# Reading the interface between a minibinder and a DUF551 protein

The target was a DUF551 domain-containing protein from Oceanospirillum, possibly a single domain of the full protein. Its binding site consisted mostly of strands and loops, with aromatic side chains set among charged ones.

Target sequence: MTTRFPDIEIYVNDPELEQIVQWLNEVFASVEEPVRLDKRTLLYKTINADGKEIPVNVVEKAAGKYWSVWFDSPESPWATDIDCARAAFAYFNTTIRCSVGSWEPDQPMDLWWQISKKGEGEISWPD

Starting minibinder, 90 residues: GLEEFKEIALLAIFIMRSSVDFLDDVSDKVSKETKKEIGDALLDLFDKIFEIMEKLFKKMPHSDSVYRLHRLFLLAYKQSKEDVKEIVNQ

Predicted structure:
């Protein structure tokens, strides 16, 4: 049983910024010019089909070659990180990583979900 | 509250990532000894940030948002330390 998360964050293996922006324009009704918060970080203001604003934080090489894309709102198109990661994999055709689910007391802090051309499943990260 | 804590945690991550960028930017402009000195100072800084942030995380209510943020911080901390070590060993 899946509940809607308050935010969604995924990690995309070595993308181009242009690909990320193009994907955001396909997902949202509009994507405004970003504010650069630092050398690696762009903050996009997106508007979904319902007119709700969703801040999207993009961090270049947040972890190794992986860029993070953080949708800071429950109003994103996806209920869970894994749902978002599947959409990203379909778009980018590269390895995507994300959280596996809700907090649980015994869940390992290094347990992540990975989606790649070989399938999807749990991984330890960093390894 | 939670929003203020998120800002603090994201700033801690930003500091560590920006420090790696700084070391990378200067790595071919300084002596090997100076590069190591900067790297060692950054590793010490990251450990201090880690100690402070872990104490703050312990004070926060257990929730999905805090847990996810904690995992993001731990990933950034470990990756930033590895990046510093890699640059120093170039």
């Amino acid at each position: 049983m899946t509940t809607r998360f308050p935010d969604i964050e995924i990690y995309v293996n070595d993308p181009e910024l242009e690909q990320i922006v193009q994907w955001l324009n396909e997902v949202f009704a509009s994507v405004e010019e970003p504010v650069r918060l630092d050398k690696r970080t762009l903050l996009y203001k997106t508007i979904n089909a319902d007119g709700k604003e969703i801040p999207v934080n993009v961090v270049e090489k947040a972890a190794g070659k992986y860029w993070s894309v953080w949708f800071d709102s429950p109003e994103s198109p996806w209920a869970t990180d894994i749902d978002c990661a599947r959409a990203a994999f379909a778009y980018f055709n590269t390895t995507i990583r994300c959280s596996v689910g809700s907090w649980e007391p015994d869940q390992p802090m290094d347990l992540w979900w990975q989606i790649s051309k070989k399938g999807e499943g749990e991984i330890s990260w960093p390894d | 509250g939670l929003e203020e804590f998120k800002e603090i945690a994201l700033l801690a991550i930003f500091i560590m990532r920006s420090s790696v960028d700084f070391l990378d930017d200067v790595s071919d402009k300084v002596s090997k000894e100076t590069k190591k000195e900067i790297g060692d100072a950054l590793l010490d800084l990251f450990d201090k940030i880690f100690e402070i942030m872990e104490k703050l995380f312990k004070k926060m209510p257990h929730s999905d948002s805090v847990y996810r943020l904690h995992r993001l911080f731990l990933l950034a901390y470990k990756q930033s330390k590895e990046d510093v070590k890699e640059i120093v060993n170039q």

All structures and binding effects described here were computed with a model, not measured.

The binder met the target through helix 1, helix 3 and the loop leading into helix 3. Each candidate carried one swap in the binder and was compared with the baseline, the best design up to that point.

## Helix 3 at the target's W103 loop

The first candidate, Y67->K, reduced predicted binding. In the starting design, this helix 3 tyrosine lay against target W103, Q107 and M109 and hydrogen-bonded to Q107. With lysine, the binder could not be placed reliably. A flexible, charged chain was probably a poor substitute for a flat ring beside tryptophan and methionine.

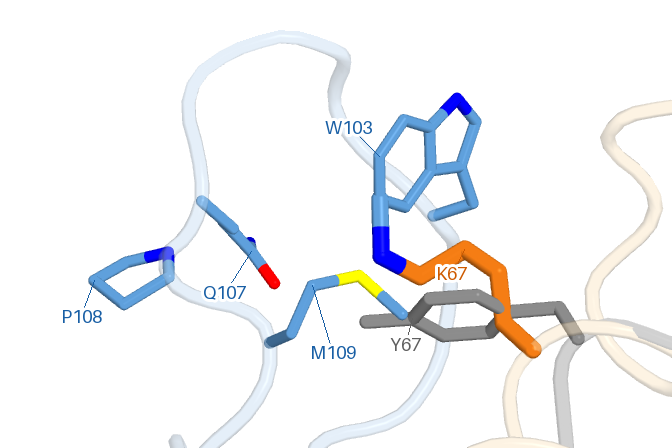
Binder swap Y67->K, with the old side chain in gray, the new one in orange, and target W103, Q107, P108 and M109 in blue. Here and below, any dashes link polar atoms that lie close in one sampled model; the text counts only contacts that most of the models share.

With Y67->N, computed binding also went down, and the complex was too uncertain to read contacts from. Asparagine can form hydrogen bonds, but it likely lacked the reach and surface to cover target W103 and M109.

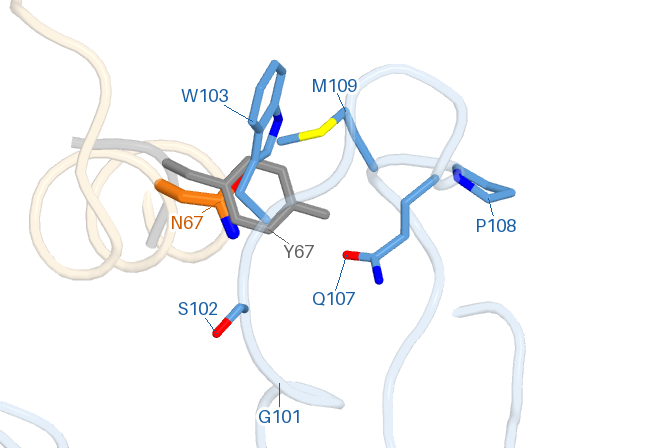
Binder swap Y67->N beside the target loop that includes W103, Q107 and M109.

## The charges on helix 1

Predicted binding was reduced by D21->K. The aspartate had rested against target K39 and R40, forming a salt bridge with the arginine. The candidate gave no trustworthy binding geometry, but repulsion between the new lysine and those positive residues was a plausible cause.

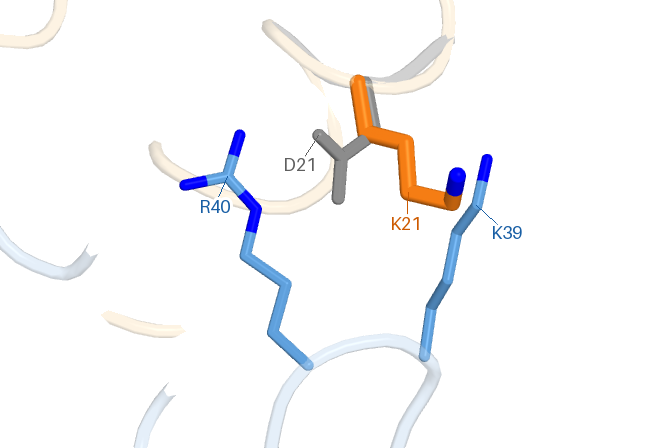
Binder swap D21->K, laid onto the earlier design's pose, near target K39 and R40.

The next candidate carried K6->S, and computed binding went down. Lysine had done two jobs, lying against target W70 and pairing with target D72. Serine, short and neutral, presumably could do neither, although the binder's position was left unresolved.

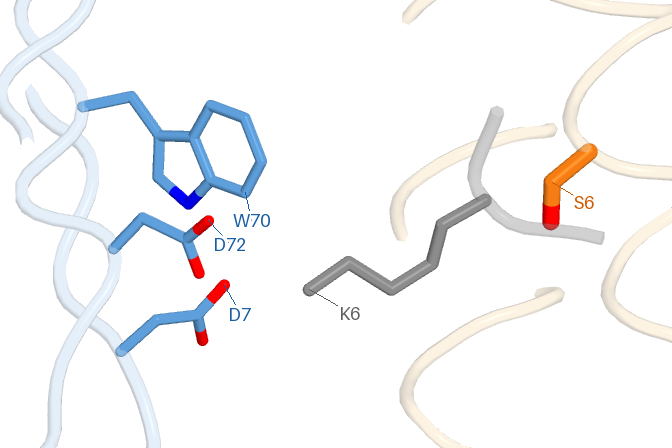
Binder swap K6->S with target D7, W70 and D72.

## Helix 3 between the acidic patch and target M109

R68->N reduced predicted binding. The arginine had formed salt bridges with target D7 and D81 and a hydrogen bond to the D7 backbone. No dependable complex emerged with asparagine, suggesting that this acidic patch called for a long, positive side chain.

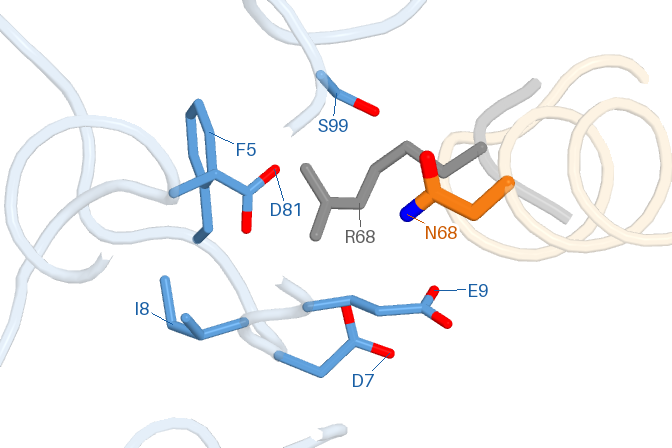
Binder swap R68->N among target residues including D7, E9 and D81.

Computed binding went down with Y67->S, and the docking was again uncertain. Serine kept a hydroxyl but held it close to the backbone, with no ring to lay against target W103 and M109. A hydroxyl alone was apparently not enough.

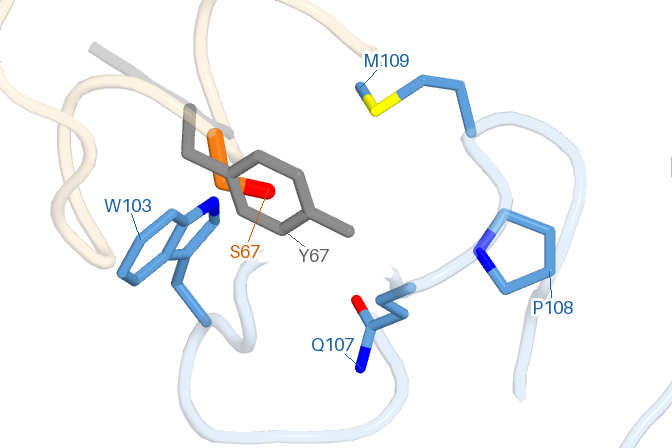
Binder swap Y67->S facing target W103, Q107, P108 and M109.

H70->R left predicted binding essentially unchanged. Histidine and arginine both leaned on target M109, and the added charge found no partner, which may explain the tie. The baseline kept its histidine.

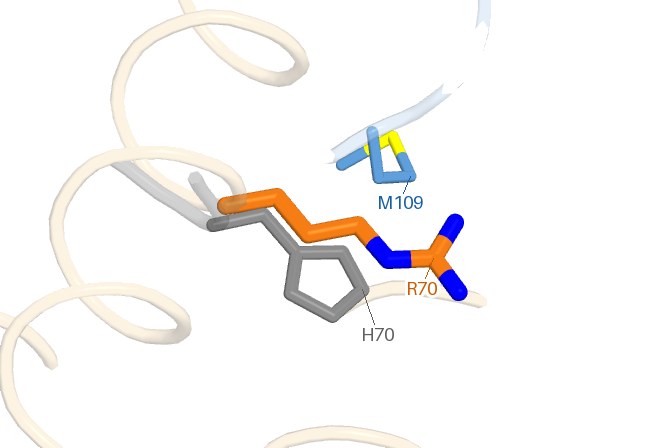
Binder swap H70->R next to target M109.

## Packing surfaces on helices 1 and 3

After R17->W in helix 1, computed binding stayed about level. Tryptophan preserved the arginine's contacts with target V59 and A62, reached target R40 and hydrogen-bonded to the A62 backbone. Elsewhere, binder K78 gained a hydrogen bond to the backbone of target D127, and binder Q79 met target G64.

However, binder K6 lost its salt bridge to target D72, and binder L10 came off target W70. The gains and losses may have cancelled, and the swap was not kept.

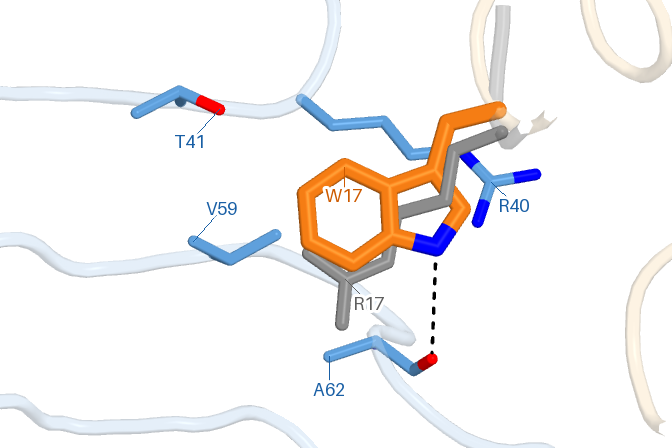
Binder swap R17->W with target R40, T41, V59 and A62.

For Y67->L, predicted binding was reduced, with no reliable arrangement of the two chains. Leucine is hydrophobic, but branched rather than flat. Taken with lysine, asparagine and serine, it suggested that the surface around target W103 and M109 favored an aromatic ring over hydrophobicity alone. The starting design remained the baseline.

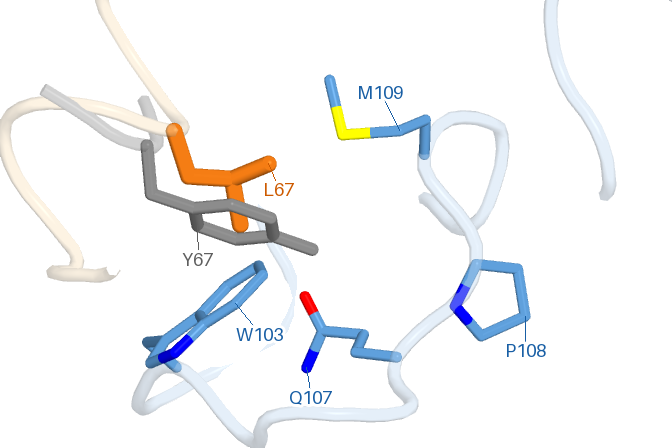
Binder swap Y67->L beside target W103, Q107, P108 and M109.

## The start of helix 3

With D64->Q, computed binding went up sharply. Aspartate had touched target S102 and hydrogen-bonded to the backbone of target W103, whereas glutamine settled against target F5 and W103. Binder H62 now bonded to the W103 backbone and touched target P105. Binder Y67 gained a hydrogen bond to the backbone of target P108, while binder R71 lost one to that of target M109.

A longer, uncharged side chain probably suited these aromatic neighbors better than a carboxylate, which is costly to pull out of water. This candidate became the baseline.

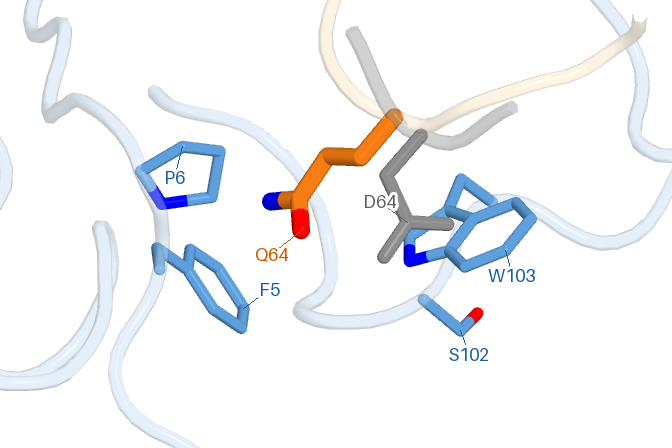
Binder swap D64->Q among target F5, P6, S102 and W103.

At the same position, Q64->P greatly reduced predicted binding. Proline still touched target W103 but no longer reached target F5. The hydrogen bonds from binder H62 to the target W103 backbone and from binder Y67 to target Q107 disappeared, as did a salt bridge between binder R68 and target E9. Since proline is also neutral, glutamine's advantage seemed to involve reach or backbone geometry as well as charge. Glutamine stayed.

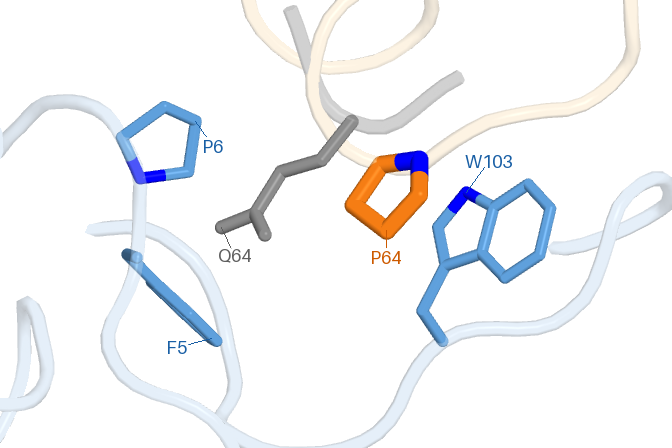
Binder swap Q64->P with target F5, P6 and W103.

## The target's strands and the binder's loop

Predicted binding was about the same after L72->V in helix 3. Leucine had sat against E9 and W70 on the target's strands, while the shorter valine only grazed target E9 and Y11. Contacts shifted elsewhere too: binder F14 and R17 gained partners, but R17 left target V59 and binder H62 loosened its hold on the target loop. Leucine's packing apparently contributed little, or was compensated for. The baseline did not change.

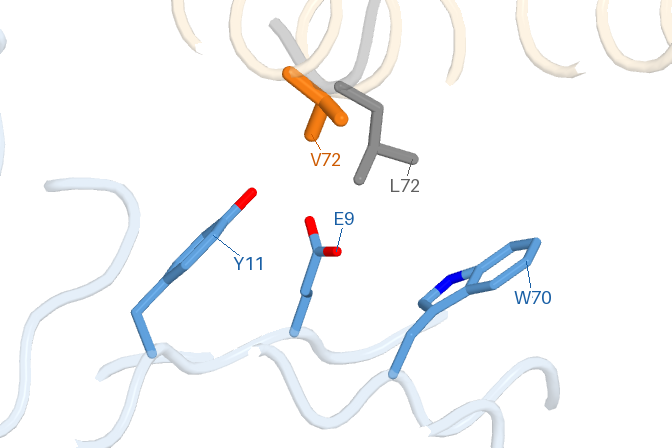
Binder swap L72->V over target E9, Y11 and W70.

H62->P, in the loop before helix 3, improved predicted binding. Histidine had contacted target W103, E104 and P105 and hydrogen-bonded to the W103 backbone. Proline kept only the packing against W103, so the contacts did not explain the gain. One possibility was that its ring stiffened the loop in a shape suited to binding. The swap joined Q64 in the baseline.

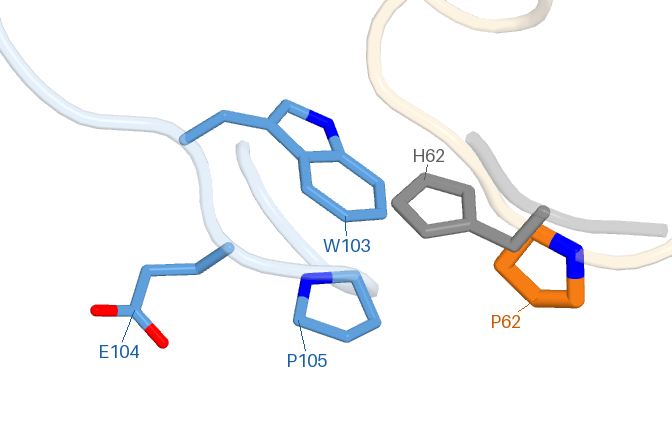
Binder swap H62->P alongside target W103, E104 and P105.

The next candidate carried L72->Q, and computed binding went up by a large margin. In this baseline, leucine touched only target E9. Glutamine hydrogen-bonded to that glutamate and lay against both it and target W70. Binder R17 also picked up target D38, and binder Q64 reached target P6.

An amide can donate a hydrogen bond to a carboxylate, which neither leucine nor valine can do, and this likely accounted for the better fit. Q72 was carried forward.

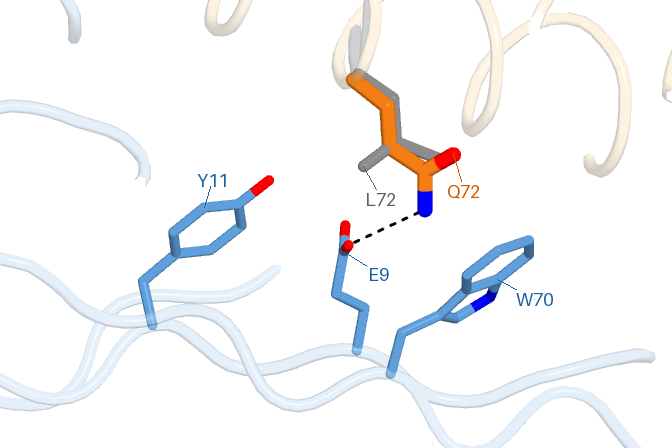
Binder swap L72->Q with target E9, Y11 and W70.

## Polar groups across the interface

Y67->F left predicted binding practically unchanged. Removing the hydroxyl eliminated the hydrogen bonds to target Q107 and the target P108 backbone, yet the ring still nestled against target W103, Q107, P108 and M109. Target M109 also lost its backbone hydrogen bond with binder R71 and its contact with binder L74.

Of the replacements tried here, only phenylalanine was tolerated, albeit on a later baseline. That pointed to the ring as the important feature. Tyrosine was retained.

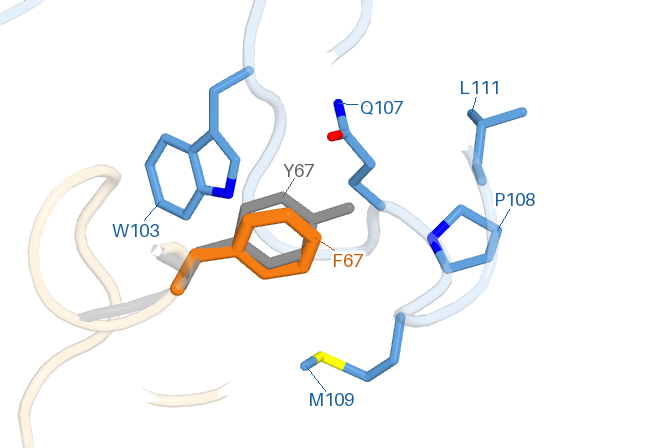
Binder swap Y67->F against target W103, Q107, P108, M109 and L111.

Computed binding hardly moved with D25->L in helix 1. The aspartate's salt bridge to target K39 vanished, leucine found no lasting partner, and binder R17 slipped off target D38. That salt bridge appeared to be worth little, as is common for ion pairs exposed to water. The baseline kept D25.

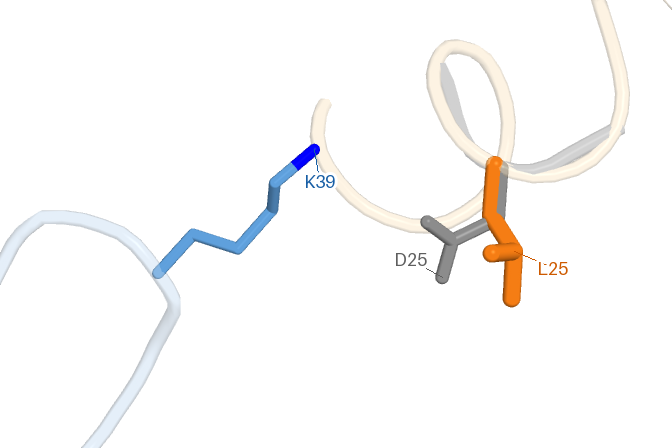
Binder swap D25->L near target K39.

With R68->K in helix 3, predicted binding was reduced. Lysine preserved the salt bridges to target D7 and D81 and the hydrogen bond to the D7 backbone, but lost arginine's packing along target D7, I8 and E9. Positive charge thus seemed insufficient without the broad, flat guanidinium group, and arginine stayed.

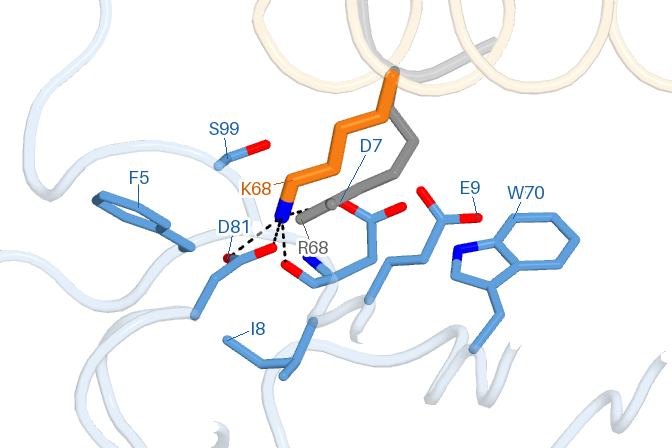
Binder swap R68->K among target residues including D7, I8, E9 and D81.

## The whole interface

The best design combined D64->Q, H62->P and L72->Q. Its predicted binding was greatly improved over the start, and its interface was modelled with confidence.

Final sequence: GLEEFKEIALLAIFIMRSSVDFLDDVSDKVSKETKKEIGDALLDLFDKIFEIMEKLFKKMPPSQSVYRLHRQFLLAYKQSKEDVKEIVNQ

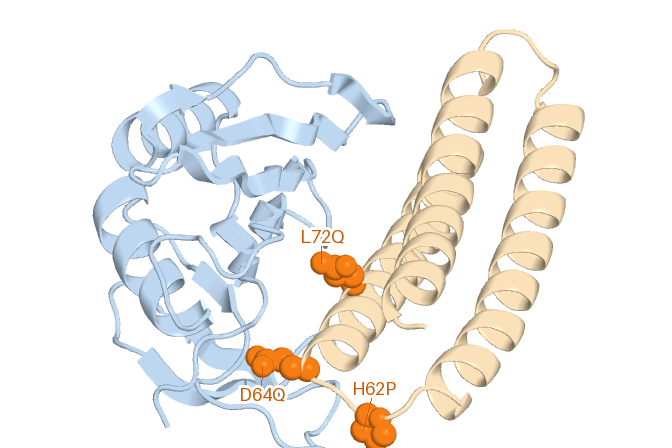
The final complex, with the target in pale blue, the binder in pale orange, and the swapped binder side chains P62, Q64 and Q72 as orange spheres.

The predictions favored a binder anchored by helix 3. That meant an aromatic ring at position 67 against target W103 and M109, and arginine at 68 against target D7 and D81. Glutamine was preferred at 64, beside target F5 and W103, and at 72, where it bonded to target E9. Proline was favored at loop position 62. On helix 1, the predictions supported keeping lysine at 6, by target W70 and D72, and aspartate at 21, near target K39 and R40. Binder positions 17, 25 and 70 each tolerated the one alternative tried.

By the same predictions, the binder residues to avoid were non-aromatic side chains at 67, asparagine or even lysine at 68, aspartate or proline at 64, a side chain as short as serine at 6, and a positive charge at 21.